# Reading a minibinder interface on molybdopterin synthase

A tryptophan, with its broad, flat indole ring, sat on a strand in the site we are going to explore. The target was the catalytic subunit of molybdopterin synthase from Alphaproteobacteria, and its partner was a 93-residue minibinder.

The target sequence: MIKISIQNEEFDVTAEIKQLSSKSIGAIATFCGMVRDSSKDSSLISLTLEHYPGMSEATLEEIAQKAKKEWPIDSITIVHRVGRLKPEEMIVFVGCASAHRHAAFDGCQYIMDYLKTDAPFWKAEETKGGRTWVSERENDKAAKKRWHLEESN

The starting binder: GKLVLPGDVEEVEYDGPLEVSPEVARVIQELVDEAMRELRAYPHTGPAIRARVITVDGKRWKLDVAVMMFPNKRNGKPVFAARVLAQELPPLQ

Predicted complex (target, then binder):
């Protein structure tokens, strides 16, 4: 089973974990992404996330299907918030349930690594200086060029 | 308001003054085209971002675009969607 939800509302991690449980599940691996103000002067006012309804969900579905194809994973849940979020709020929950802990961890990490750089969301940071679009992918590309590393497919 | 972009862009959302000069609009178009070129050459599912500060008629502008590409499963042609910020900056001191 794959559950994808893109929503404005806060989500309940305990409830999501319970939905992933069944008699055949030996492990559930989870990740929670948070709004973090990484500046030393605490300058972040908000993080706004936007998606393309229907298309963003389908993209997340495809990544979850790839994870189930690579590992023996019984169920995957991705719940992702959109809208204006403040520091310390939860952005995303990823849960992977499997009979085997190795598959649960690998599936969860695979999805988390994808979301870090290629999540199908626009992200805008607001500070006193204004709003700007941001991306982890752009940061990673710059870091790779500095170390003369090629980006892999 | 809404900004009119090339037909390849299925959806655009614009945050900025209702009216902008033709030069500001042209630079926004160039930034969107640059982002689309990246996505076509090096496909990925996160946004491609371009930003530029320009001066037009004595006014300074920060122009900031983010474009995403989604595969269209029925015909294999990608769908592009753009988010555009246009912010007038204070004059240089």
């Amino acid at each position: 089973m794959i559950k994808i939800s893109i929503q404005n509302e806060e989500f309940d991690v305990t409830a999501e974990i319970k939905q992933l449980s069944s008699k055949s599940i030996g492990a559930i691996a989870t990740f929670c992404g948070m709004v973090r103000d990484s500046s030393k002067d605490s300058s972040l006012i908000s993080l706004t996330l936007e998606h393309y309804p229907g298309m963003s969900e389908a993209t997340l579905e495809e990544i979850a299907q790839k994870a189930k194809k690579e590992w023996p994973i019984d169920s995957i849940t991705i719940v992702h918030r959109v809208g204006r979020l403040k520091p310390e709020e939860m952005i995303v929950f990823v849960g992977c349930a499997s009979a085997h802990r190795h598959a649960a961890f690998d599936g969860c990490q695979y999805i988390m690594d994808y979301l870090k750089t290629d999540a199908p969301f626009w992200k805008a940071e607001e500070t006193k200086g204004g709003r700007t679009w941001v991306s982890e992918r752009e940061n990673d590309k710059a870091a790779k060029k500095r170390w003369h590393l090629e980006e892999s497919n | 308001g809404k900004l009119v972009l090339p037909g390849d862009v299925e959806e655009v959302e614009y945050d900025g003054p209702l009216e902008v000069s033709p030069e500001v609009a042209r630079v926004i178009q160039e930034l969107v085209d640059e982002a689309m070129r990246e996505l076509r050459a090096y496909p990925h599912t996160g946004p491609a971002i371009r930003a530029r500060v320009i001066t037009v008629d004595g006014k300074r502008w920060k122009l900031d675009v983010a474009v995403m590409m989604f595969p269209n499963k029925r015909n294999g042609k990608p769908v592009f969607a753009a988010r555009v910020l246009a912010q007038e900056l204070p004059p240089l001191q």

That tryptophan was the target's W122, joined in the site by W133 and Y52. Every structure and effect here came from computation, with nothing measured at the bench. Each step mutated the running best, beginning with the starting binder.

## The rim around target R137 and E138

We began with H44->Y, in a binder loop where histidine rested against target R137. For this mutation, the model expected binding to hold, and the running best stayed. Tyrosine only grazed target D118, suggesting that the R137 contact was dispensable.

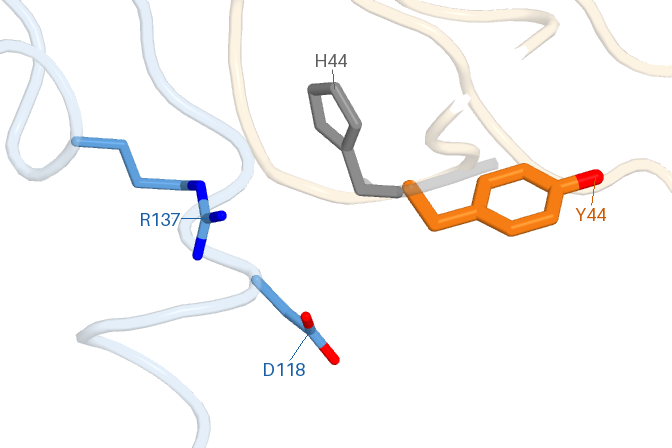
H44->Y, with the old side chain in gray, the new one in orange, and target D118 and R137 in blue. In every panel, a dashed line is a polar contact in that particular model; the text counts only contacts that most of the models share.

Next came E38->Q, on the binder's helix, where glutamate paired with target K141 but lay near the like-charged target E138. With glutamine, the binder was predicted to hold the target about as firmly, so it was not kept. Attraction and repulsion vanished together and may have cancelled.

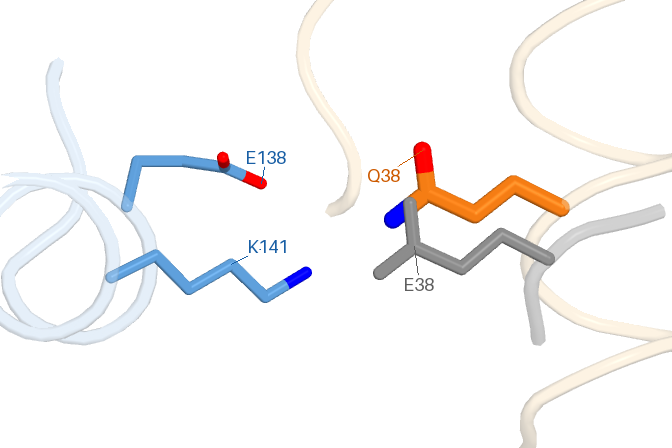
E38->Q beside target E138 and K141.

## The sheet facing the tryptophans

P47->R changed a proline on the binder's second strand that brushed target A119, F121, W122, S135 and E138. Carrying arginine, the binder was modelled to bind far worse than the running best. No reliable complex emerged; perhaps a charge was unwelcome beside those aromatic rings.

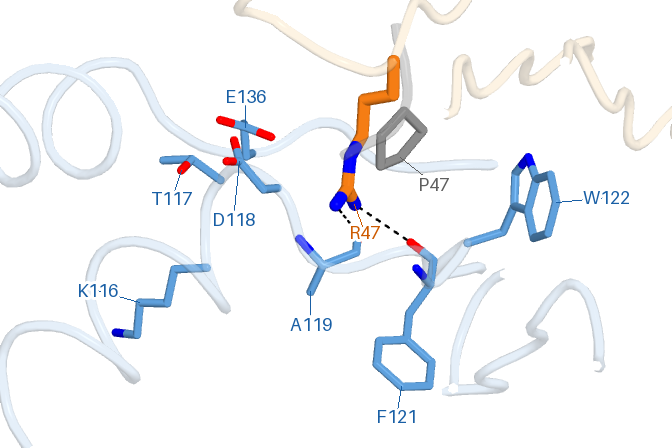
P47->R with target residues including D118, A119, F121 and W122.

On the same strand, I49->Y replaced an isoleucine nestled against target W133, V134 and E138. Once tyrosine was in place, the binder was expected to bind far more loosely. The ring still met target W133 and V134, reached S135 and hydrogen-bonded to the V134 backbone. Polar links to target K141 and Y114 disappeared, but they had in the first step too, so the contacts did not explain the drop.

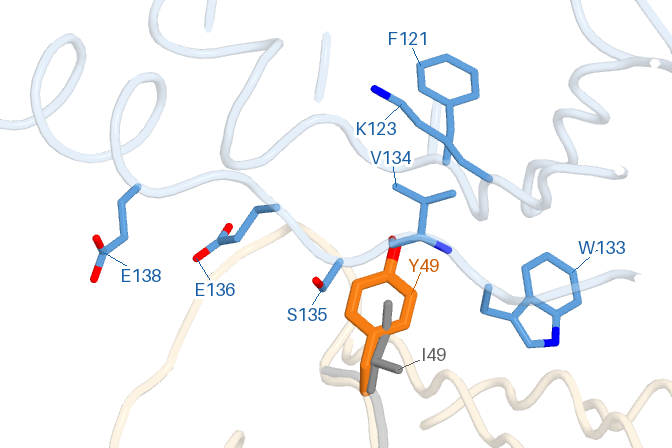
I49->Y with target residues including W133, V134, S135 and E138.

The next step combined E38->K on the helix with A81->E and L85->H on the fourth strand. Binder E38 had paired with target K141, alanine had touched target Y52 and W122, and leucine had covered target R131 through W133. The predicted outcome was a large loss of binding. The model found no dependable placement. Pressing glutamate against two aromatic rings was a plausible cause, though no mutation was isolated.

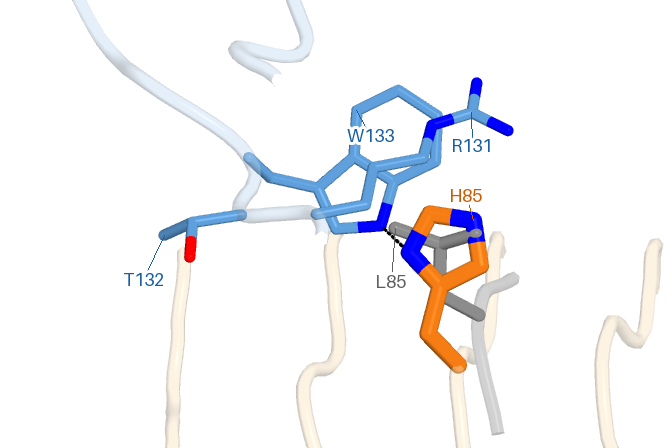
L85->H beside target R131, T132 and W133.

R83->L, also on the fourth strand, replaced an arginine that formed a salt bridge with target E50 and lay across both tryptophans. The model expected binding to stay about level, and arginine remained. Leucine touched all three residues, so nonpolar contact may have mattered more here than the charge pair.

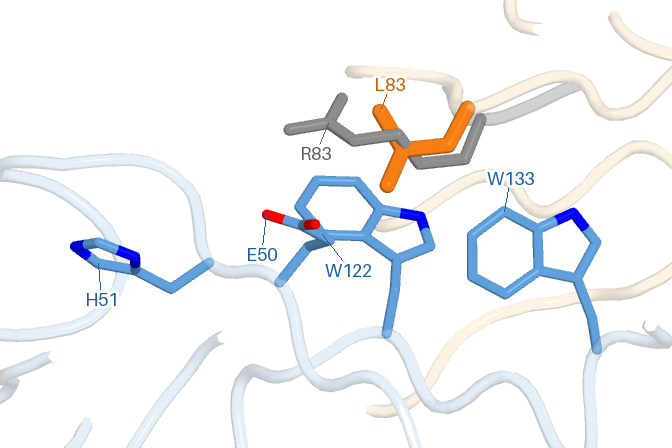
R83->L among target E50, H51, W122 and W133.

On the third strand, M68->F changed a methionine fitted against target P120, F121 and W122. With phenylalanine, the binder held the target far less firmly in the prediction. No trustworthy arrangement was found, possibly because a rigid ring could not follow the surface as flexible methionine had.

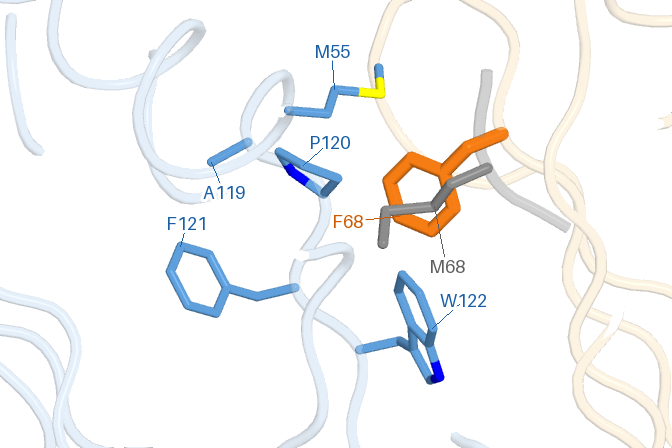
M68->F with target M55, A119, P120, F121 and W122.

## The strand from target R131 to W133

Then came G46->R, D64->Q and Q87->D together. The loop glycine had skimmed target D118 and A119. The third-strand aspartate had hydrogen-bonded to target T132 and the W133 backbone, and the fourth-strand glutamine to the backbone of target R131. Carrying all three, the binder was predicted to bind better than the running best, and took its place.

Binder R46 now leaned on target E136, binder Q64 bonded to the backbone of target R131 and W133, and binder D87 formed a salt bridge with target R131. A firmer polar grip on that strand seemed likely, although no single mutation could claim the credit.

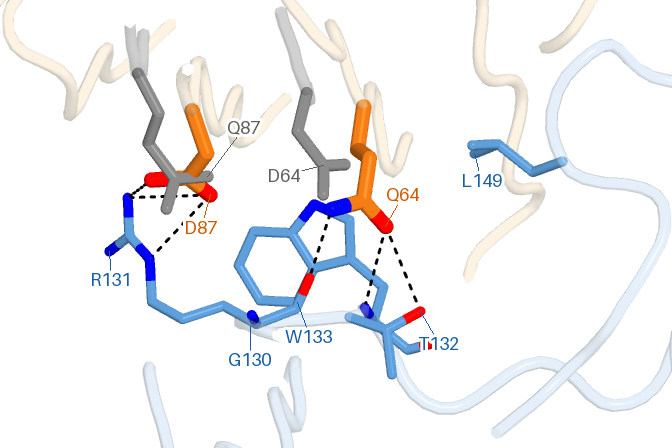
D64->Q and Q87->D along target G130, R131, T132 and W133.

D15->A, F70->M and L85->I followed. On the binder's first strand, aspartate had paired with target R131; on the third, phenylalanine had met target Y52, M55 and W122; and leucine had touched target R131 and W133. Once these were introduced, the modelled binder bound far more loosely. It shifted position, alanine hardly reached R131, and methionine retained only Y52, while isoleucine kept both partners. The lost salt bridge and aromatic packing were both suspects.

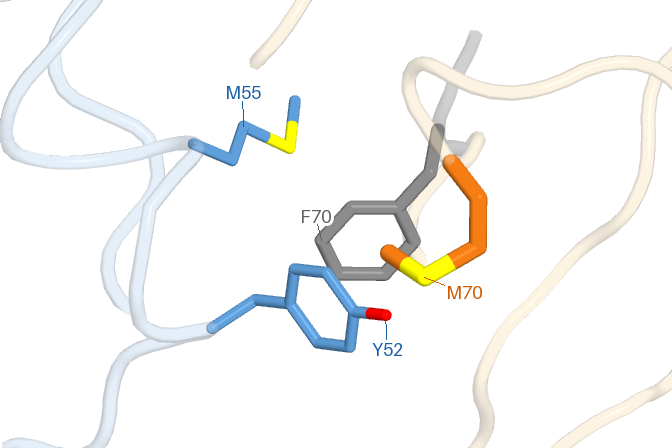
F70->M near target Y52 and M55, with the old binder laid onto the new pose.

The next step joined R46->N, A51->W and R83->Y. Binder R46 had rested on target E136, while A51, on the second strand, had no lasting partner. Binder R83 had engaged target E50, both tryptophans and the H51 backbone. The computed outcome was a loss of binding. In a shifted complex, neither asparagine nor the new tryptophan made steady contact. Tyrosine preserved the packing without the salt bridge, but so had leucine, harmlessly, leaving the cause unclear.

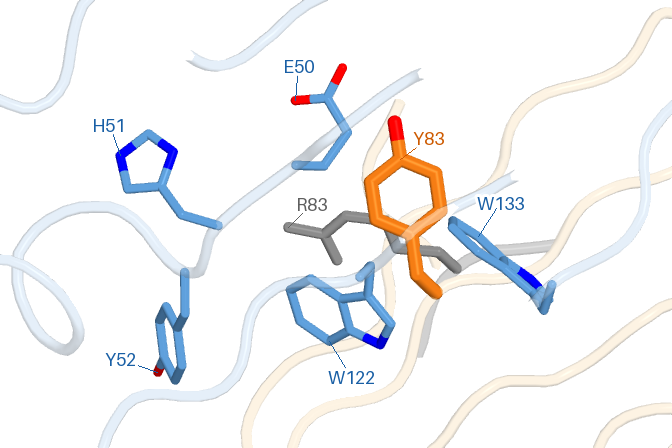
R83->Y among target E50, H51, Y52, W122 and W133.

Q64->F replaced the glutamine bonded to the backbone of target R131 and W133. For this mutation, the model expected binding to fall sharply. It could not place the binder with confidence. Aspartate and glutamine had both offered side-chain hydrogen bonds here, so a bulky ring offering none probably fitted poorly.

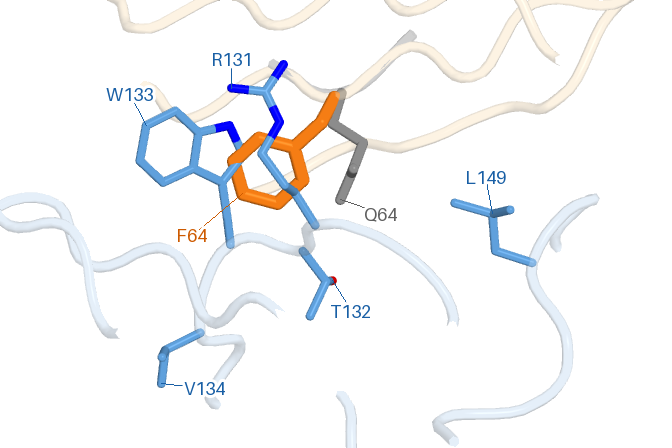
Q64->F laid onto the earlier pose, near target R131, T132, W133 and V134.

## Around target W122, Y52 and E50

P47->M returned to the second-strand proline, which by now lay against target W122. With methionine, the binder was predicted to hold the target more firmly, and it became the running best. Methionine kept that contact, while binder E10 gained target Y52 and binder R46 gained target D118. Given arginine's earlier result, the position seemed to accept length when the side chain was nonpolar, though the benefit may have been indirect.

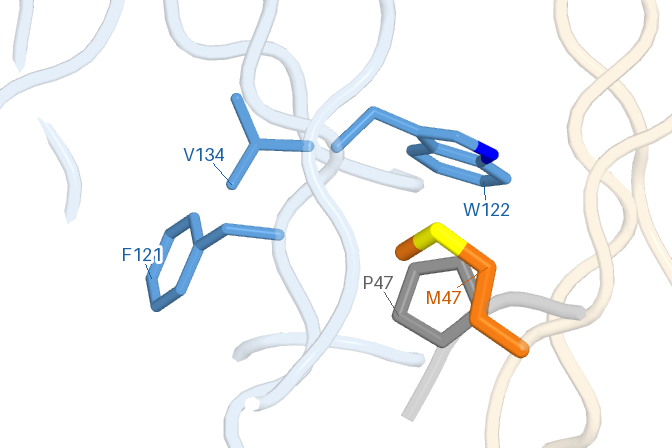
P47->M beside target F121, W122 and V134.

E10->T shortened the binder's loop glutamate, which lay against target Y52 and hydrogen-bonded to it. Carrying threonine, the binder was expected to bind worse than the running best. Threonine scarcely reached the ring, and binder D15 lost its salt bridge to target R131. Glutamate's reach probably mattered.

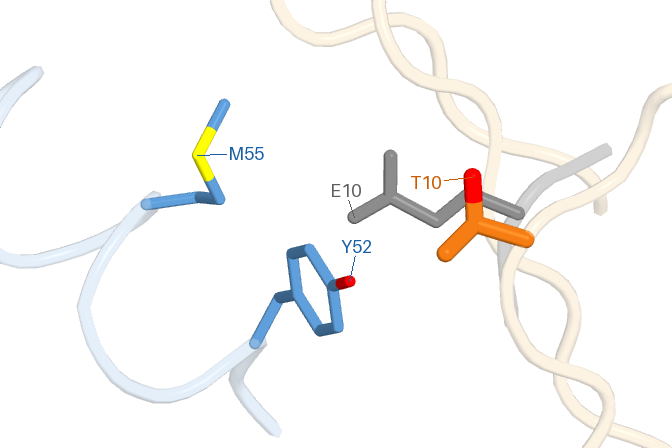
E10->T near target Y52 and M55.

D15->K, V65->A and A82->K altered the first, third and fourth strands. Aspartate had paired with target R131, while valine and alanine had only brushed target W133 and W122, respectively. Once mutated, the binder was predicted to bind far more loosely. No convincing complex remained to inspect. Repulsion from target R131 or a disturbed binder sheet could have contributed.

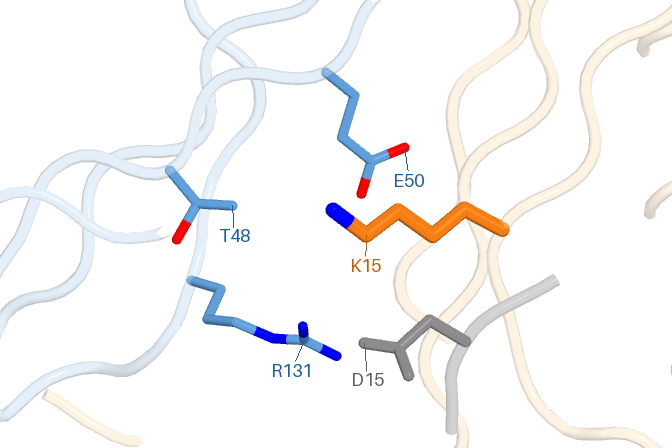
D15->K laid onto the earlier pose, with target T48, E50 and R131.

D15->K then appeared with K73->I and R83->K. Again aspartate had paired with target R131. The loop lysine had touched target M55 and paired with target E62, and arginine had engaged target E50, H51 and both tryptophans. The modelled outcome was a loss of binding. Both new lysines formed salt bridges with target E50, and isoleucine kept only M55. The extra pairing perhaps failed to repay those surrendered at target R131 and E62.

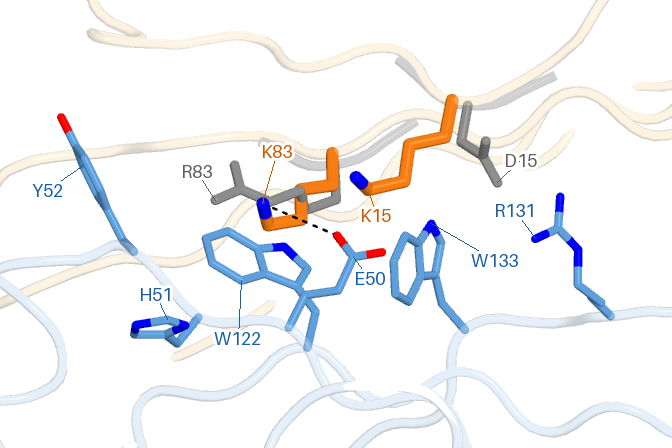
R83->K and D15->K among target E50, H51, Y52, W122, R131 and W133.

## The whole interface

The overall best carried G46->R, P47->M, D64->Q and Q87->D. It was predicted to bind better than the start, with a confidently modelled interface.

Its sequence: GKLVLPGDVEEVEYDGPLEVSPEVARVIQELVDEAMRELRAYPHTRMAIRARVITVDGKRWKLQVAVMMFPNKRNGKPVFAARVLADELPPLQ

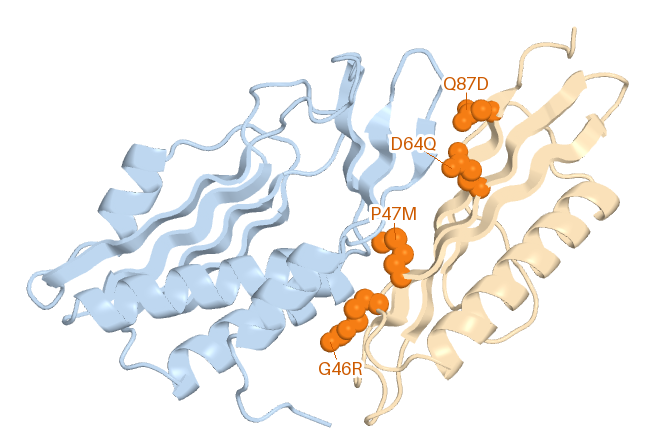
The final complex, with the target in pale blue, the binder in pale orange, and side chains that differ from the start as orange spheres.

So what did this target want? The predictions favored a nonpolar sheet over its aromatic residues: flexible methionines at binder positions 47 and 68, isoleucine at 49 and, less certainly, phenylalanine at 70 and small alanine at 81. Position 83 could cover the tryptophans with either arginine or leucine.

Around that core, they favored a hydrogen-bonding side chain at binder position 64 and glutamate at 10, reaching target Y52. Combined mutations also pointed to aspartates at 15 and 87 for target R131, and lysine at 73 for target E62. They argued against aromatic rings at binder positions 49, 64 and 68, arginine at 47 and, more tentatively, a positive charge at 15.